# Mutating a nanobody against a PD(D/E)XK endonuclease domain-containing protein

Our target is a PD(D/E)XK endonuclease domain-containing protein from the Microgenomates group: MYPTHFKGLLGELSFIVHLVEKGYVVLTPINSNSCYDIVAEKDGKFTRIQVKYLTSKNGRLRVELDRPKRKTKTYMDRDVDAMGVYDSKNKKFYLIPISSIHHKSEIWLRVSQPRNSQVKNINFAEEFEF

Our starting nanobody, numbered sequentially like the target, is: QVQLVESGGGSVQAGGSLRLSCAASGQTSSINVLGWFRQAPGKEREGVAALRKFLNYTYYADSVKGRFTVSLDNAKNTVYLQMNSLKPEDTALYYCAASTRNFFNLRLEDRYDYWGQGTQVTVSA

This is the structural model for those sequences.
Amino acid sequence: MYPTHFKGLLGELSFIVHLVEKGYVVLTPINSNSCYDIVAEKDGKFTRIQVKYLTSKNGRLRVELDRPKRKTKTYMDRDVDAMGVYDSKNKKFYLIPISSIHHKSEIWLRVSQPRNSQVKNINFAEEFEF
Amino acid sequence: QVQLVESGGGSVQAGGSLRLSCAASGQTSSINVLGWFRQAPGKEREGVAALRKFLNYTYYADSVKGRFTVSLDNAKNTVYLQMNSLKPEDTALYYCAASTRNFFNLRLEDRYDYWGQGTQVTVSA
């Protein structure tokens, strides 16, 4: 099992490669205290992304948001445009717009197929698969 | 509620260009994806090009890559399809479509909730 700081680096590098393969320019902050890890750019649109390295458990991914650096605003409204997720077990990438988290501190994504129409209020990982 | 109105269709000779427009009205702030589909006589409707506002993420069908460009004017809530180097096989009824959902597989027709009436594009040899 990799140390936490190595997993963070591996997630970032994997996401950078993925974005470049899809035709995005990728920028990284030199300053290590940034709220986002990378910036994706295409046609003048800049998107600030915090990347998480996660392993799915029991068919789910728990995407936790880092605490805001500014105490007067929610982290997700001001400092980051999206959460990027690298699921190392399945080698899959997800990109979750902050608006989809609705000011919560976390979002859960189901990576396994749903059983039937029984389940509601579920965020399916497939909808964010990048 | 969103309404979509297409314009810019018409007849052109092979090698020519056309620019389609689709004006969105209503609750346009909820729109996440805008795209173009087409249906040729006797064929199923297919995705042509689409744009998701998030990340400026685009999709192009293989048959149109390098010839067609989708773009969005947010101030006018209007999506465009610039069609260059047109071929007779591009002849079809072109539909504008919009979605309020989050998804990246933009070719999936069933994810689009709003549709225009279509505009005819005819490309003669």
């Amino acid at each position: 099992m990799y140390p936490t700081h190595f997993k963070g680096l591996l997630g970032e590098l994997s996401f950078i490669v993925h974005l470049v393969e899809k035709g995005y320019v990728v920028l990284t902050p030199i300053n290590s205290n940034s709220c986002y890890d990378i910036v994706a750019e295409k046609d003048g649109k800049f998107t600030r992304i915090q990347v998480k390295y996660l392993t799915s458990k029991n068919g789910r991914l728990r995407v936790e948001l880092d605490r805001p650096k500014r105490k007067t605003k929610t982290y997700m409204d001001r400092d980051v445009d999206a959460m990027g997720v690298y699921d190392s077990k399945n080698k899959k990438f997800y990109l979750i717009p902050i608006s989809s988290i609705h000011h919560k501190s976390e979002i859960w994504l189901r990576v396994s197929q749903p059983r039937n129409s029984q389940v509601k209020n579920i965020n399916f990982a497939e909808e964010f698969e990048f | 509620q969103v309404q979509l109105v297409e314009s810019g269709g018409g007849s052109v000779q092979a090698g020519g260009s056309l620019r389609l427009s689709c004006a969105a009205s209503g609750q346009t702030s909820s729109i996440n994806v805008l795209g173009w589909f087409r249906q040729a006589p006797g064929k199923e409707r297919e995705g042509v090009a689409a744009l998701r506002k998030f990340l400026n993420y685009t999709y192009y069908a293989d048959s149109v890559k390098g010839r067609f460009t989708v773009s969005l004017d947010n101030a006018k809530n209007t999506v465009y399809l610039q069609m260059n180097s047109l071929k007779p096989e591009d002849t079809a009824l072109y539909y504008c479509a919009a979605s309020t959902r989050n998804f990246f597989n933009l070719r999936l027709e069933d994810r689009y909730d709003y549709w225009g009436q279509g505009t005819q594009v005819t490309v003669s040899a």

Every structure and binding outcome here is a computed prediction, untested by experiment.

## N105Q

We begin in the binder's CDR3. The starting design cannot be placed reliably on the target, so N105 has no known partners. N105Q likely favors complex formation, and this design becomes the parent, the one we mutate next. Q105 just grazes target E126 and E129. Its extra reach may help, but such faint contacts explain little.

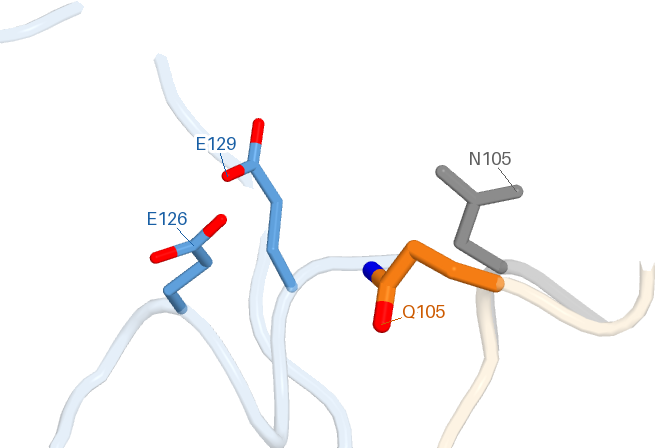
N105Q beside target E126 and E129, with the old side chain gray, the new one orange and target residues blue. Throughout, dashed lines are the polar contacts of just the one model drawn; the description keeps to bonds found in a majority of the models.

## N102H/F104Y/R107K/L108F

Still in CDR3, N102 brushes target S100 and E127, F104 rests against target L95, F128, E129 and F130, and R107 and L108 have no lasting partners. When these mutations enter the parent, predicted binding improves, so we keep them all.

H102 hydrogen-bonds to target S100 and meets F128. Y104 adds a hydrogen bond to the target's L95 backbone, K107 forms a salt bridge with target E126, and F108 lies against E126 and E127. In CDR2, binder Y57 gains a hydrogen bond to target K22, while L55 and N56 lose theirs. A better match to the target's acidic end plausibly contributes, but we cannot credit any single mutation.

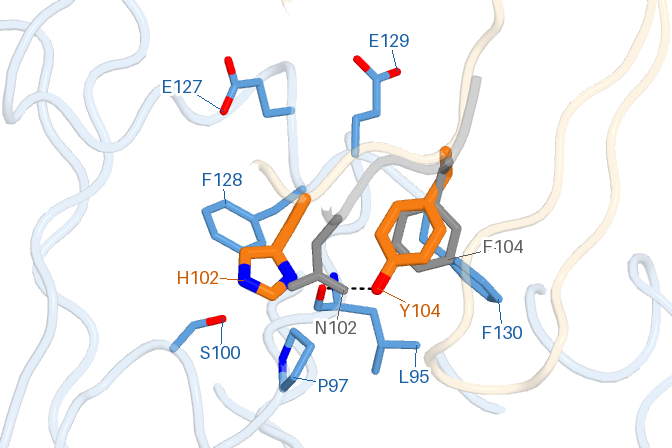
F104Y and N102H near target L95, S100, F128 and F130.

## R52N

Now to CDR2, where R52 only skims target P97. The R52N variant's predicted affinity is much higher than the parent's, and it takes over.

N52 itself makes no persistent contact. Its neighbors do: the backbones of binder K53 and L55 hydrogen-bond to target K45 and Y24, respectively, and F54 reaches target D81, though H102 loses its bond to target S100. Perhaps removing a long, charged side chain lets the loop settle.

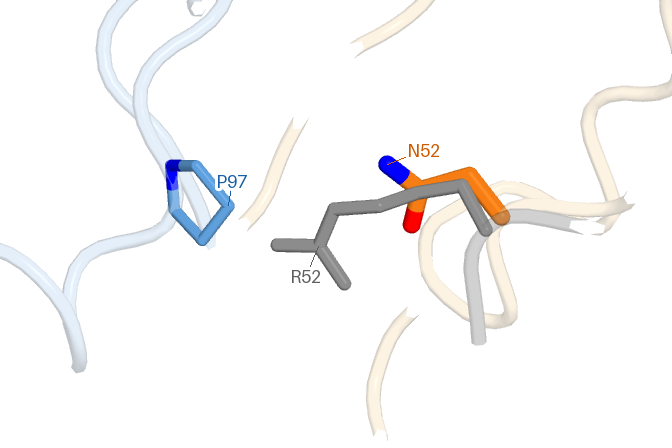
R52N near target P97.

## Y104D

Binder Y104 lies against target L95, F128 and F130 and hydrogen-bonds to the L95 backbone. We class Y104D as strongly affinity-reducing in the prediction, and the parent stays. The model no longer finds a dependable binding position. A short, charged aspartate is presumably a poor substitute for a ring on this greasy patch.

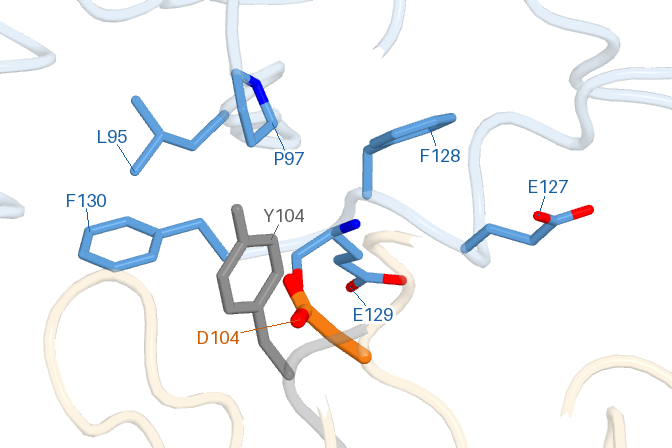
Y104D with target L95, F128 and F130.

## L55F/Y104F/Q105S

In CDR2, L55 touches target Y24, T47 and L95. In CDR3, Y104 holds the patch we just saw, and Q105 grazes target E126 and E129. This combination seems to hurt predicted binding, so we leave it behind.

F55 spreads further, reaching target L19, A40, I49 and F130. But F104 lacks the hydroxyl that bonded to the target backbone, S105 touches nothing consistently, and binder K53 loses its bond to target K45. Those losses may outweigh the wider packing, although we cannot separate the effects.

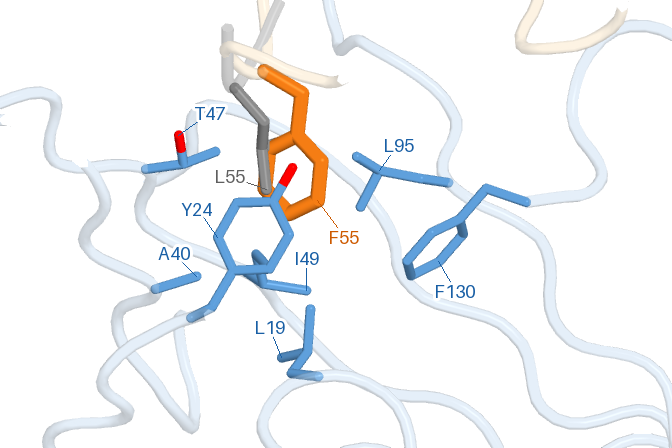
L55F among target L19, Y24, A40, T47, I49, L95 and F130.

## F54W/L55F/N56K

These are neighbors in CDR2. F54 covers target T47, D81, A82, L95 and P97; L55 meets target Y24, T47 and L95; N56 brushes target Y24, K42 and K45. The combination is predicted to favor complex formation and becomes our parent.

W54 keeps most of the old footprint and makes a backbone hydrogen bond to target K45, as binder K53 loses its own. F55 adds target L19, A40 and F130, and K56 lies along target K42 and K45, with a backbone hydrogen bond to K42. In CDR3, Q105 now bonds to the target's E126 backbone. Larger side chains probably fill this surface better. Notice that L55F has appeared in both a loss and a gain, so its company matters.

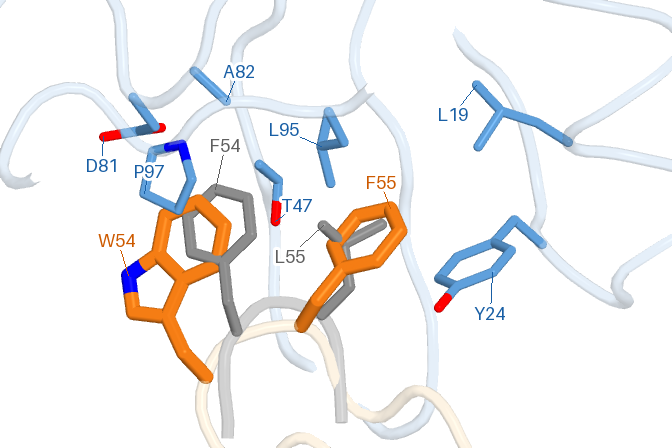
L55F and F54W with target L19, Y24, T47, D81, A82, L95 and P97.

## S29D/W54F/K56N/Q105N

S29, in CDR1, has no regular partner. The other mutations restore starting residues where W54, K56 and Q105 hydrogen-bond to target K45, K42 and E126, respectively. With this set introduced, modelled binding is greatly weakened, and we keep the parent. No trustworthy complex emerges. Shrinking side chains in both contacting loops may be responsible, but we cannot exclude the new aspartate.

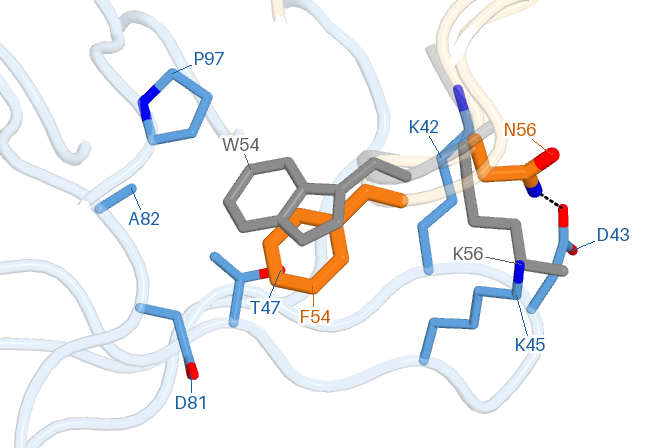
W54F and K56N near target K42, K45, T47, D81 and P97.

## Y104R

Back to binder Y104, which now touches target E129 as well as L95, F128 and F130. The arginine variant's computed affinity is far below the parent's, so we discard it. Its placement on the target is uncertain. You might expect the nearby glutamates to welcome a positive charge, but this spot apparently needs a ring against its hydrophobic residues.

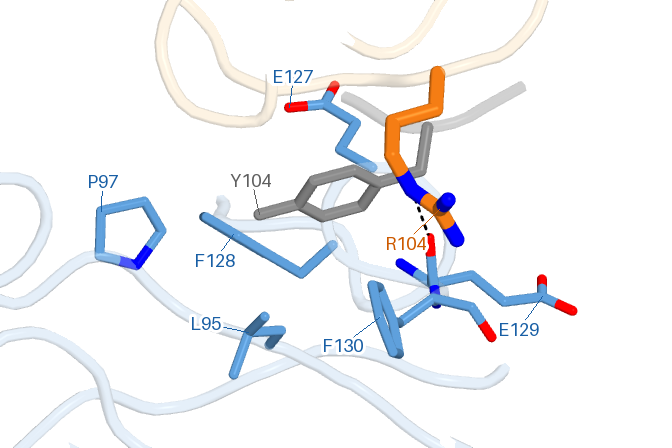
Y104R with target L95, E127, F128, E129 and F130.

## W54F/Y104A/Q105N

W54 covers the target around T47 and P97, Y104 sits on the target's L95 patch, and Q105 bonds to its E126 backbone. The prediction puts this mutant in the strongly affinity-reducing class, and the parent stands. No convincing arrangement remains. Every side chain here shrinks, so lost packing is a reasonable guess, without singling out one position.

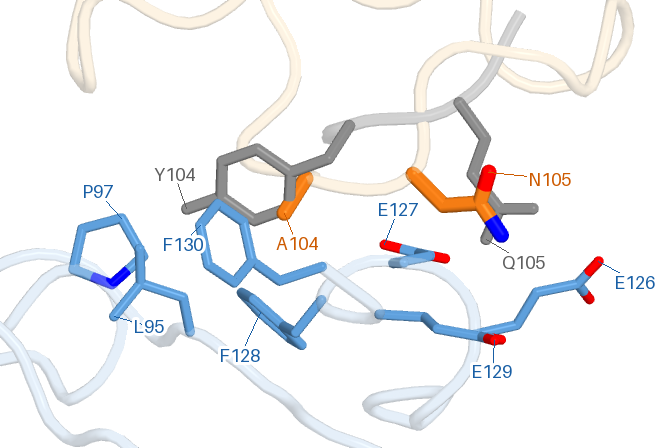
Y104A and Q105N near target L95, E126, F128 and F130.

## F55P/Y57L/Y104R/R111P

In CDR2, F55 fills the space around target L19, Y24 and L95, while Y57 hydrogen-bonds to target K22. In CDR3, Y104 meets target F128 and F130, and R111 forms a salt bridge with target E127. These changes seem to hurt predicted binding badly, and none is kept.

The binder has no credible position. Prolines could distort both loops, but Y104R alone already produced a large loss, so we learn little about the others.

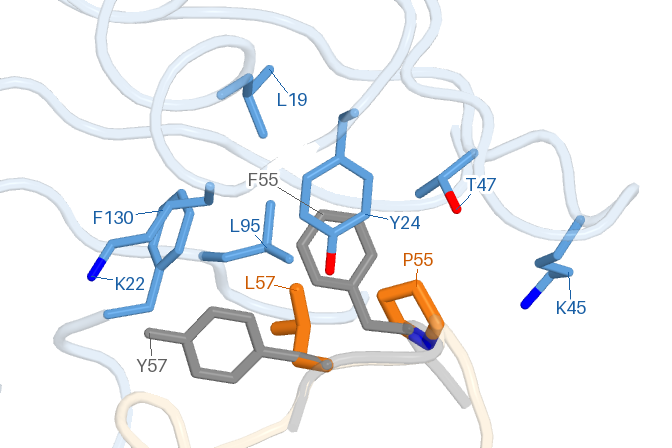
F55P and Y57L, with the variant overlaid on the parent's pose, near target L19, K22, Y24, L95 and F130.

## R111K

Here we change only binder R111, with its salt bridge to target E127. R111K likely leaves complex formation unaffected, and we stay with arginine. K111 still touches E127 but without the salt bridge. That pairing may therefore be dispensable, at least while a positive charge remains nearby.

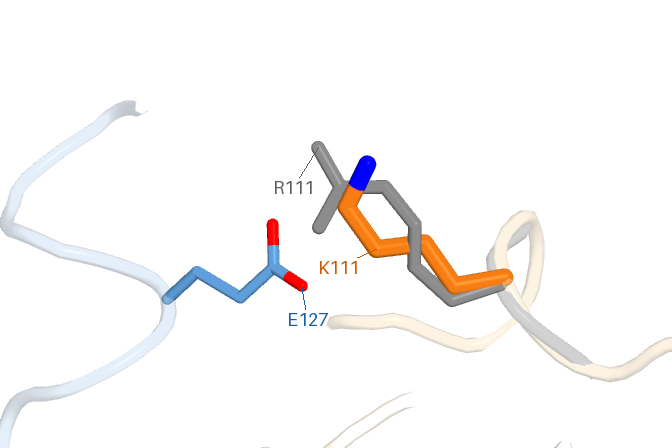
R111K beside target E127.

## H102L

In CDR3, H102 leans on target P97. When leucine replaces it, predicted binding weakens, so histidine stays. L102 still meets P97, while binder K56 loses its packing against target K42. Histidine's flat, polar ring may better suit a spot near the target's serines, but the contacts do not clearly explain the loss.

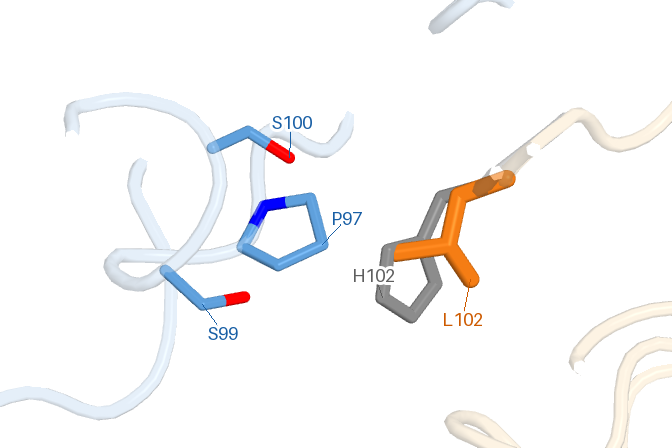
H102L near target P97, S99 and S100.

## F108L

Binder F108 lies across target E126 and E127. Affinity is expected to be lower for F108L than for the parent, which we retain. L108 touches the same glutamates, while binder K107 loses its packing against E126 and R111 gains a salt bridge there. A broad ring may cover the glutamates' carbon chains better than leucine does.

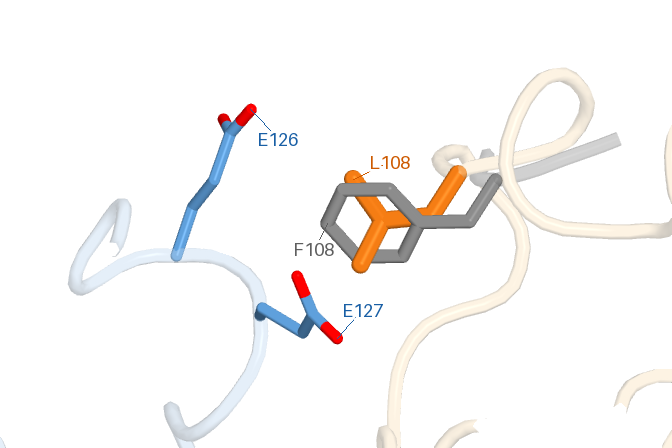
F108L beside target E126 and E127.

## Y104A

This time alanine alone replaces Y104, the binder's contact with target L95, F128, E129 and F130. The computed verdict is strongly affinity-reducing, and tyrosine stays.

We do get a complex, but A104 holds nothing. Binder F103 now meets target L95 and P97, and H102 bonds to target S99, while W54 and Y57 lose some packing. Since alanine adds no charge, losing the ring and its hydroxyl could explain the aspartate and arginine results too.

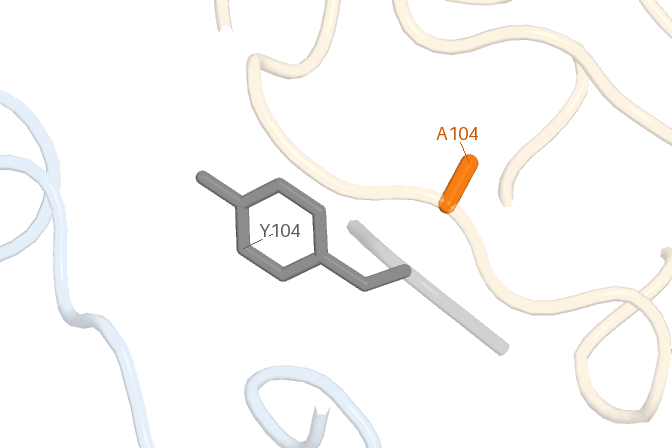
Y104A, with the parent overlaid on the new pose and no target residue near enough to draw.

## Y57K

In CDR2, Y57 hydrogen-bonds to target K22 and nestles against K22, Y24 and F130. Y57K seems to do major harm to predicted binding, so we drop it. The model cannot settle on a complex. Lysine probably fails both by giving up aromatic packing and by putting a positive charge beside target K22.

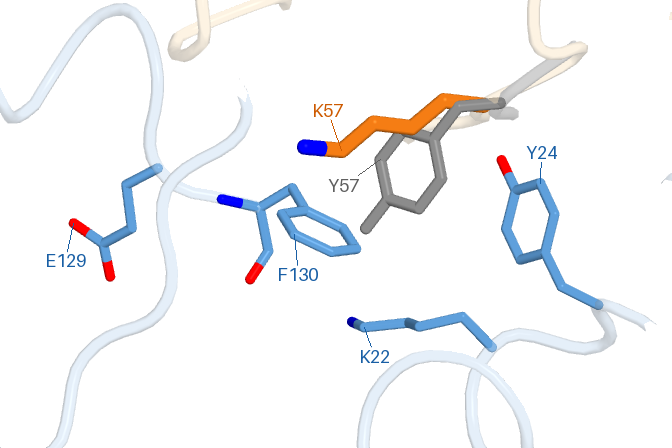
Y57K, with the variant overlaid on the parent's pose, near target K22, Y24, E129 and F130.

## F55Y/Y104T/Q105L

F55 sits in a largely nonpolar site including target L19, A40 and L95. Y104 and Q105 bond to the target backbone at L95 and E126. This trio is predicted to disfavor complex formation strongly, leaving the parent in place. No reliable contacts survive. Losing the ring at binder position 104 could suffice, so the other mutations remain unjudged.

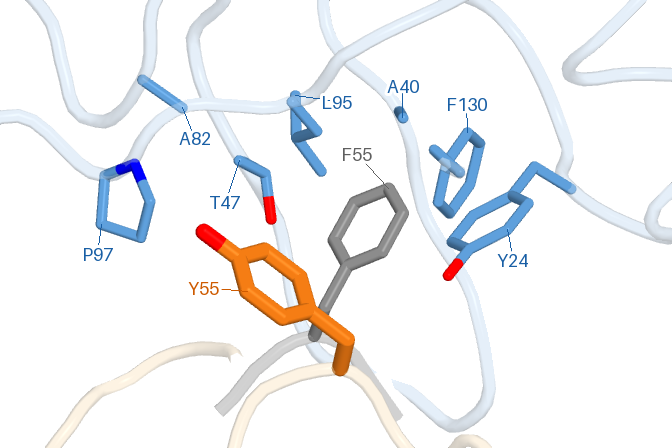
F55Y among target Y24, A40, T47, L95 and F130.

## W54T

Binder W54 spans target T47, D81, A82 and P97, and its backbone bonds to K45. With threonine introduced, modelled binding is weakened, and we keep tryptophan. T54 retains the backbone bond but none of the packing. Binder F55 shifts toward target A82 and P97, leaving L19, Y24 and A40. Threonine is presumably too small for this surface.

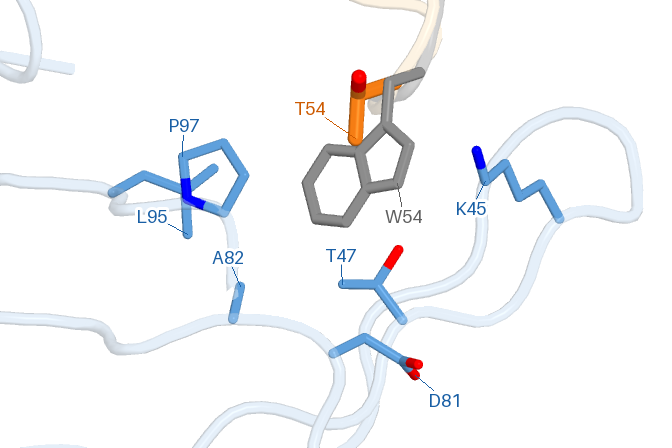
W54T with target K45, T47, D81, A82 and P97.

## W54M

Now methionine replaces the same tryptophan, lying between target T47 and P97. This variant's predicted affinity is about the same as the parent's, so the parent stays. M54 keeps the backbone bond to target K45 and still reaches D81 and P97. Binder F55 shifts just as it did with threonine, which suggests that the difference lies in methionine's longer, nonpolar side chain.

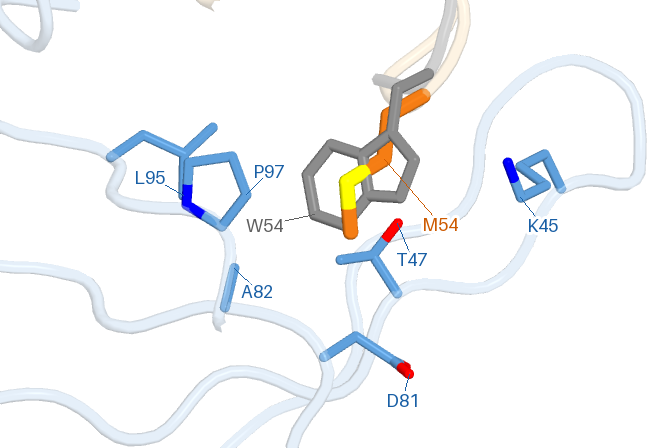
W54M with target K45, T47, D81, A82 and P97.

## What the target wants

Our best design is the one completed by F54W/L55F/N56K, on top of N105Q, N102H/F104Y/R107K/L108F and R52N. It forms a confidently modelled interface and is predicted to bind far better than the start.

Its sequence is: QVQLVESGGGSVQAGGSLRLSCAASGQTSSINVLGWFRQAPGKEREGVAALNKWFKYTYYADSVKGRFTVSLDNAKNTVYLQMNSLKPEDTALYYCAASTRHFYQLKFEDRYDYWGQGTQVTVSA

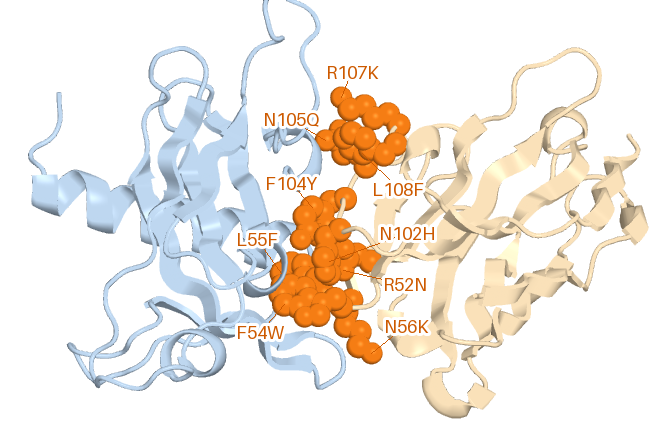
The final complex, with the target pale blue, the binder pale orange and side chains that differ from the start as orange spheres.

The predictions favor aromatic side chains from CDR2 and CDR3 converging around target Y24, L95 and F130. The binder's clearest preferences are Y104, packed there and bonded to the L95 backbone, and Y57, bonded to target K22. Binder position 54 wants a large, mostly nonpolar residue such as tryptophan or methionine, and position 52 does much better with asparagine than arginine. F55 and K56 fit well, though their support comes only from combined mutations.

Along the target's acidic E126 and E127, the predictions favor binder Q105 and F108, accompanied by positive charges at 101, 107 and 111, where lysine serves as well as arginine at 111. They argue against charged or small residues at binder position 104, lysine at 57, threonine at 54, and leucine in place of H102 or F108.